The target is a bacterial glutamate synthase alpha subunit C-terminal domain-containing protein.

Target sequence: MNGGRIVIKNDSDFAFNDNRTILAGNTCLYGATGGEVYVSGSVGERFGVRNSGAKAVIEGAGDHCCEYMTGGHITVLGDVGLNFAAGMTGGFAYVLDEDRTFFDKCNRGLVGLERITTEEMQPHRKHLKEILSNHYKFTNSQKAKEILEDFDKFESNFWLVIPAASNIQDLLKATTANAA

Starting minibinder: RRRRRRRLLLGLVITVAYKFPDSDEVVVKRVSFDPAVPTSKKTVDFVDPKTGEVVTITIEVVFDN

Folding the sequences together gives this model.
């Protein structure tokens, strides 16, 4: 079992409340080998731990997000807790770091942090826009809408979190060929 | 249908928490999903005790068999 989708969204008329949903406790990616998760809100601790192929978009996370991840990818459009990506050996993450606090929250033992603004990163910017478009489609996320309406304003605030052994160009080949 | 049998009754449990800006209380609710039902949509309501305002959280789950 390697698929499926979970969507959690605020269906209220309060557009400014879209990202106040908090998942209490650890939200494990169901199936861990595939599937999609879209949350227009924050998730608890240990989100994406040992993920091997699932794709997710969340708008904040607790401690230990992406710990021991081996595949798939996770996009975070908000704040994270401590020890992000500890022991991560595969997959990648996009993290929106608007307050410039992410660098010290990431465990960089096995991963590096790259900006997505360079010419080399254009395929990653395109991929991130597709991810955000799907997140908006499924959740009506106000945050995704804001980013998509003025991506150039936000692109310098994103990190690509990538295992030190990974090749930036090859990450998307695995994602687009098999997971899509 | 490939799910281990001992996990079918629990299925997938989603925990949703919400806090209104005018309250210190975080309200937590849990919603269960049966893997035998391939597509489910459930809602959870949170009510502001001060104003009566209702926040509706929708959870949609698709199981891939």
């Amino acid at each position: 079992m390697n698929g499926g989708r979970i969507v959690i969204k605020n269906d209220s008329d309060f557009a400014f409340n879209d990202n106040r949903t908090i998942l209490a406790g650890n939200t494990c990616l169901y199936g861990a080998t595939g599937g999609e998760v879209y949350v227009s809100g924050s998730v608890g601790e240990r989100f994406g731990v040992r993920n091997s192929g699932a794709k997710a978009v969340i708008e904040g996370a607790g401690d230990h997000c992406c710990e021991y991840m081996t595949g798939g990818h996770i996009t975070v459009l908000g704040d994270v807790g401590l020890n992000f990506a500890a022991g991560m050996t595969g997959g990648f993450a996009y993290v929106l770091d608007e307050d410039r606090t992410f660098f010290d929250k990431c465990n960089r033992g096995l991963v590096g942090l790259e900006r997505i603004t360079t010419e080399e990163m254009q395929p990653h910017r395109k991929h991130l826009k597709e991810i955000l478009s799907n997140h908006y489609k499924f959740t009506n996320s106000q945050k995704a809408k804001e980013i998509l309406e003025d991506f150039d304003k936000f692109e310098s605030n994103f990190w690509l979190v990538i295992p030190a052994a990974s090749n930036i160009q090859d990450l998307l080949k695995a994602t687009t060929a098999n997971a899509a | 249908r490939r799910r281990r049998r001992r996990r079918l009754l629990l299925g997938l449990v989603i925990t949703v928490a919400y806090k209104f800006p005018d309250s210190d209380e975080v309200v937590v609710k849990r919603v269960s999903f049966d893997p035998a039902v391939p597509t489910s949509k459930k809602t959870v309501d949170f009510v502001d005790p001060k104003t009566g305002e209702v926040v509706t959280i929708t959870i949609e789950v698709v199981f891939d068999n």

Every structure and every effect on binding described here is a computed prediction, not a measurement.

## T15V and E60Y

Do the binder mutations T15V and E60Y affect binding? They seem to: predicted binding weakens, so we keep the starting design. Binder Glu60, on strand 4, forms a salt bridge with target Lys9. Tyrosine trades that for packing against target Val7 and Lys9, while binder position 15 swaps contact with target Ala24 for a backbone hydrogen bond to Gly25. Either change could be responsible.

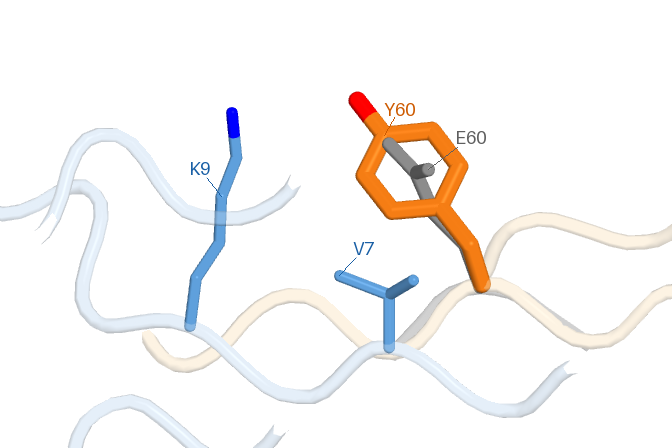
E60Y beside target Val7 and Lys9, with the old side chain gray, the new one orange and target residues blue. The close-ups each come from a single predicted structure, whose polar contacts are dashed; the description keeps to bonds found in a majority of the models.

## R3W, A17Y and V61Q

Do R3W, A17Y and V61Q leave predicted binding increased, decreased or unchanged? Greatly decreased, and the binder can no longer be placed reliably. Binder Ala17 originally sits against target Ile22, and binder Val61 against target Ile6. Tyrosine may be too bulky for the first spot, or glutamine too polar for the second.

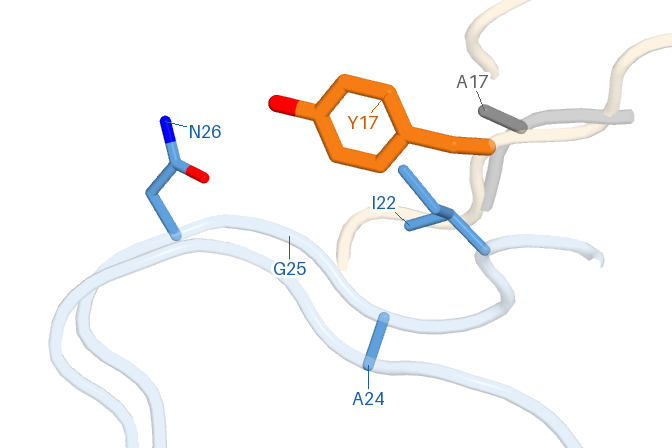
A17Y with target Ile22, Ala24, Gly25 and Asn26.

## I14K, V28R and I59L

Do I14K, V28R and I59L gain affinity? No, predicted affinity falls sharply and the binder shifts. Binder Leu59 still reaches target Ile8, but binder Lys14 loses isoleucine's contact with target Ile6. A charge facing this hydrophobic patch is a plausible cause.

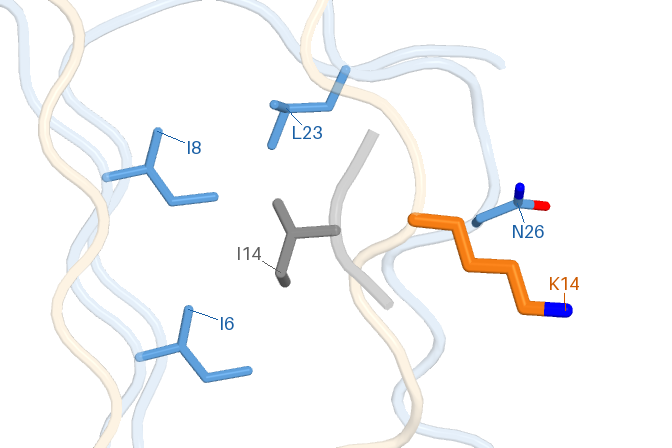
I14K with target Ile6, Ile8, Leu23 and Asn26.

## K19P and T56K

Do K19P and T56K affect binding? They seem to: predicted binding improves, and both carry forward in the best design so far. Binder Lys19 only grazes target Arg20, whereas proline rests against target Thr21 and may stiffen the loop. Binder Lys56 keeps the backbone hydrogen bonds to target Asp11 and Ser12, and its charge may complement the aspartate. Neither mutation is tested alone.

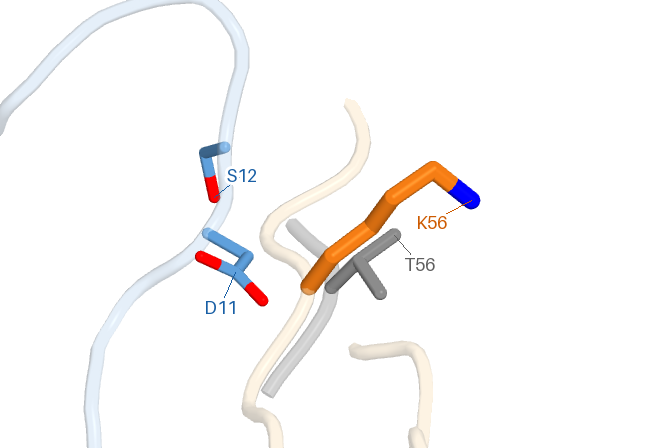
T56K beside target Asp11 and Ser12.

## R1N, T39E and E60F

With R1N, T39E and E60F, does predicted binding rise, fall or hold? It rises, and all three join the best design so far. Binder Phe60 keeps the backbone bond to target Val7 and adds hydrophobic packing against it. Binder positions 1 and 39 have no lasting target contact, yet their mutations reduce the binder's positive charge, so the ring can't claim the credit.

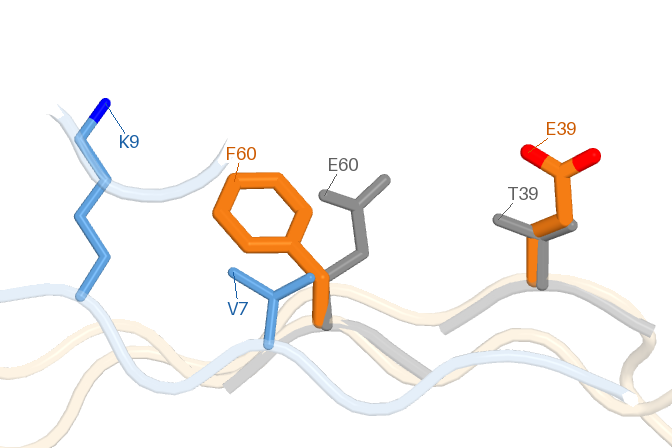
E60F and T39E, shown with target Val7 and Lys9.

## V55Y and K56Y

Are V55Y and K56Y a gain for affinity? No, predicted affinity drops steeply. Binder Tyr56 keeps lysine's contacts but lacks its charge, and binder Tyr55 loses valine's faint contacts with target Asn10 and Phe16. Elsewhere, binder Tyr18 lets go of target Asp18 and Arg20, suggesting that the added bulk disturbs the binder's loop.

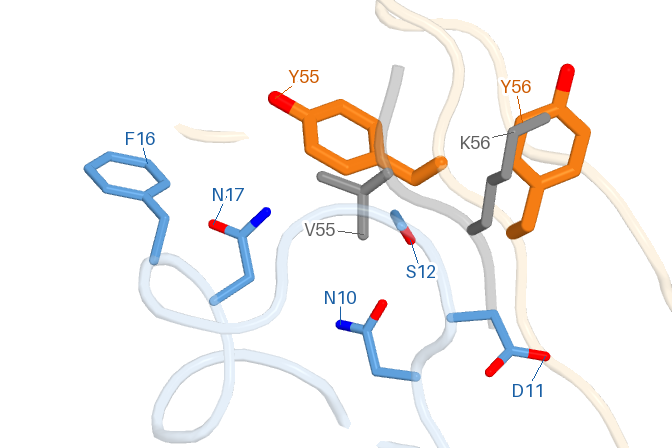
K56Y and V55Y with target Asn10, Asp11, Ser12 and Phe16.

## V13I, V54F and K56E

Do V13I, V54F and K56E change binding? Apparently so: it is predicted to be much weaker. Binder Glu56 places a negative charge near target Asp11 and loses the bond to target Ser12. Repulsion is a likely contributor, since binder Ile13 and Phe54 only brush the target.

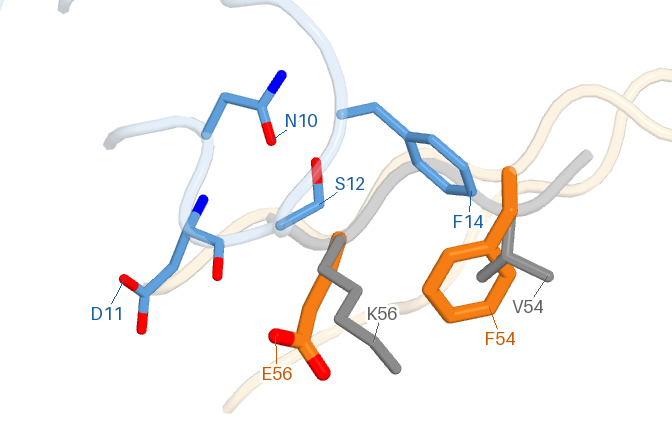
K56E and V54F with target Asn10, Asp11, Ser12 and Phe14.

## R4P, K41E and F60E

Is predicted binding increased, decreased or unchanged by R4P, K41E and F60E? About unchanged, and the mutations aren't kept. Binder positions 4 and 41 make no steady contact. Binder Glu60 gives up the packing against target Val7 but retains the backbone bond, which suggests the ring is dispensable.

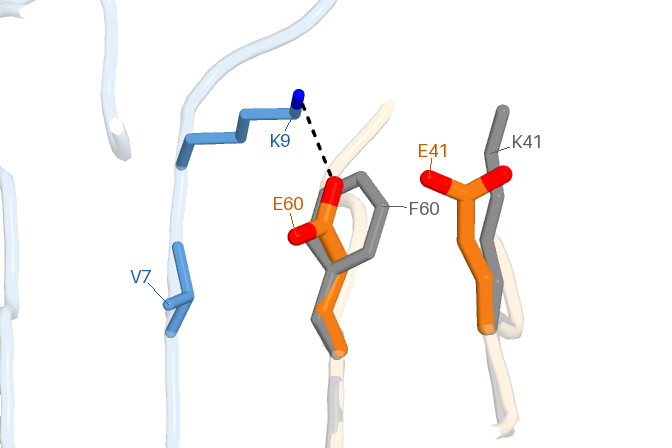
F60E and K41E, shown with target Val7 and Lys9.

## A17E and K56S

Do A17E and K56S raise affinity? No, they reduce predicted affinity. Binder Glu17 keeps its backbone bond to target Ile22 and adds packing there. Binder Ser56 also keeps its backbone bonds, but no longer lies against target Asp11. Losing lysine's reach and charge may matter, as may the lost bond from binder Pro19 to target Arg20.

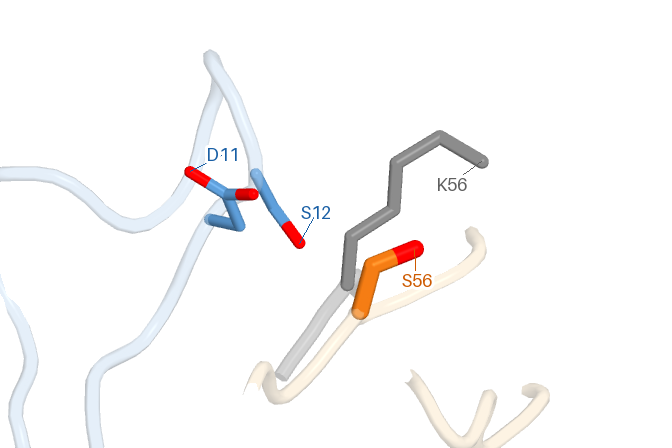
K56S beside target Asp11 and Ser12.

## P19Y, F20H and I59R

Do P19Y, F20H and I59R make a difference? They seem to: predicted binding is far weaker, with no dependable bound arrangement. Beforehand, binder Pro19 touches target Ile22 and binder Ile59 touches target Ile8. Loosening the loop or pushing arginine against a hydrophobic side chain could each be costly.

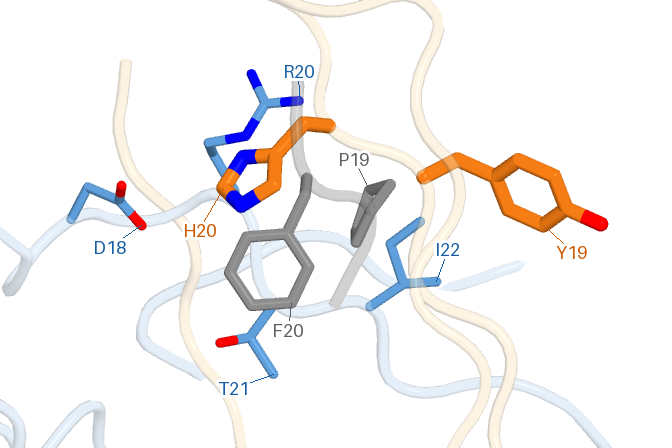
P19Y and F20H laid onto the earlier design's pose, with target Asp18, Arg20, Thr21 and Ile22.

## P19Q, V54Q and T58W

Do P19Q, V54Q and T58W move predicted binding up, down or not at all? Far down, and the binder docks differently. Binder Thr58 hydrogen-bonds to target Lys9 and Asp11, whereas tryptophan ends up at target Ala24 and Gly25. Binder Gln19 moves to target Arg5. The large ring may not fit threonine's site, though losing proline could also contribute.

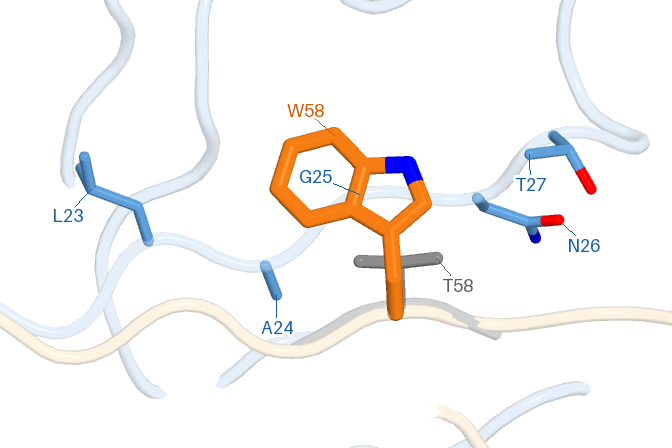
T58W with the old binder laid onto the new pose, near target Leu23 through Thr27.

## V55N and T58V

Are V55N and T58V gain-of-affinity mutations? No, predicted affinity is much lower. Binder Val58 resembles threonine in shape but lacks the hydroxyl that bonds to target Asp11. Binder Asn55 only skims the target, while the binder's loop loses bonds to target Asp18 and Arg20. The missing hydroxyl is a reasonable suspect, though it isn't isolated.

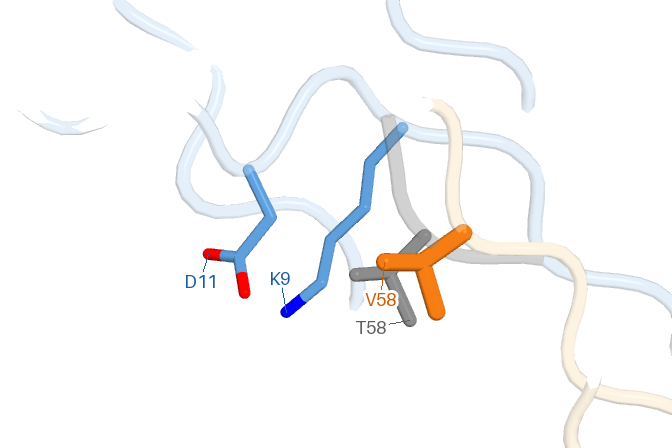
T58V beside target Lys9 and Asp11.

## Y18W, K56R and V62F

Do Y18W, K56R and V62F alter binding? It seems so: predicted binding weakens greatly. Binder Arg56 and Phe62 preserve their positions' contacts. Binder Trp18 leans on target Phe16 and Arg20 but loses tyrosine's hydrogen bond to target Asp18, and binder Pro19 loses its contacts too. That points tentatively to the loop.

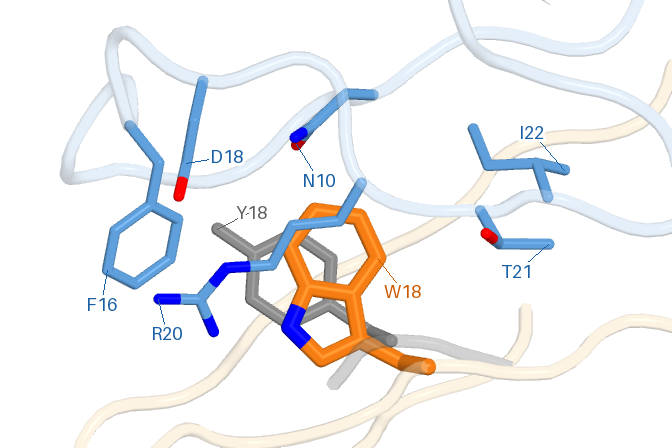
Y18W with target Phe16, Asp18, Arg20 and Ile22.

## F60Y and V62A

After F60Y and V62A, is predicted binding stronger, weaker or the same? About the same, so the best design so far stands. Binder Tyr60 adds contact with target Arg5, and both positions keep their backbone bonds, to target Val7 and Arg5 respectively. Such strand pairing can tolerate varied side chains.

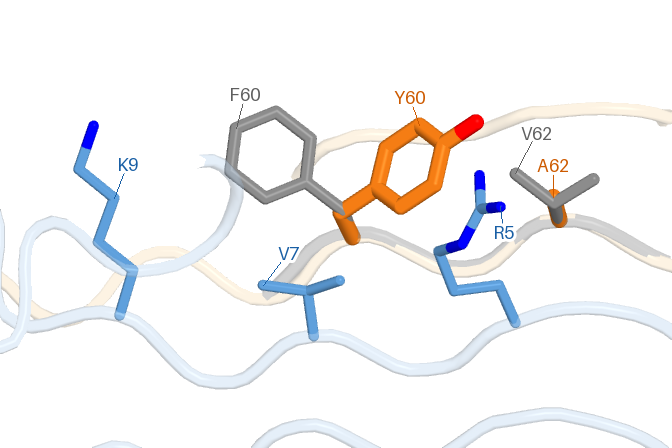
F60Y and V62A with target Arg5, Val7 and Lys9.

## V55P and I59V

Do V55P and I59V improve affinity? No, they cut predicted affinity sharply. Binder Val59 still meets target Ile8, and binder Pro55 gains packing against target Phe14 and Phe16. However, binder Glu53 loses target Phe16, and the binder's loop sheds contacts. Proline lacks a backbone NH and may distort strand 4.

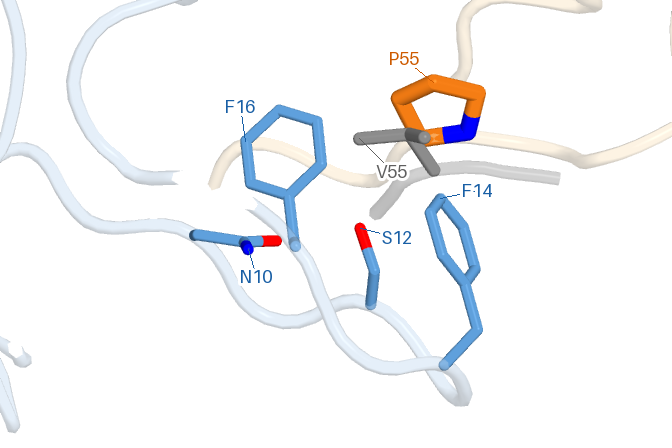
V55P with target Asn10, Ser12, Phe14 and Phe16.

## What this target wants

The best design overall carries R1N, K19P, T39E, T56K and E60F, and is predicted to bind far better than the start.

Final sequence: NRRRRRRLLLGLVITVAYPFPDSDEVVVKRVSFDPAVPESKKTVDFVDPKTGEVVKITIFVVFDN

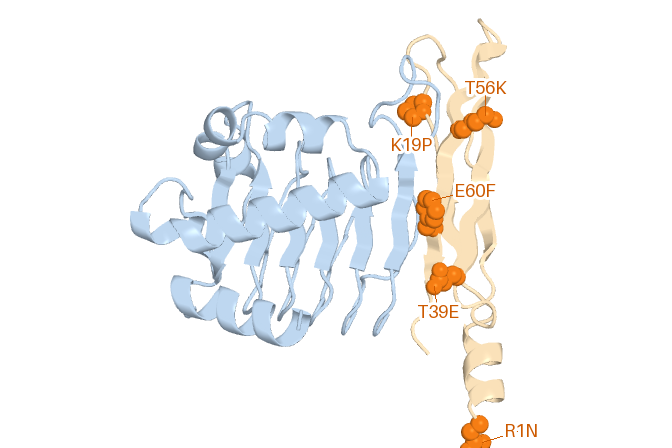
The final complex, with the target pale blue, the binder pale orange and side chains that differ from the start as orange spheres.

The predictions favor a binder strand whose positions 56, 58, 60 and 62 pair backbone to backbone with target Asp11, Lys9, Val7 and Arg5. Side-chain preferences are inferences, because the mutations come in groups. Near target Asp11, the favored binder residues are Lys56 and the small, hydrogen-bonding Thr58. Binder positions 60 and 62 look more forgiving.

The predictions also favor hydrophobic binder residues, Leu12, Ile14 and Ile59, over target Ile6 and Ile8. In the binder's loop, they favor a small Ala17, a hydrogen-bonding Tyr18 and a rigid Pro19, which together engage target Asp18, Arg20 and Ile22.

They disfavor charges facing the hydrophobic patch, an acid at binder position 56, tryptophan at 18 or 58, and replacing binder Val55 with tyrosine, asparagine or proline.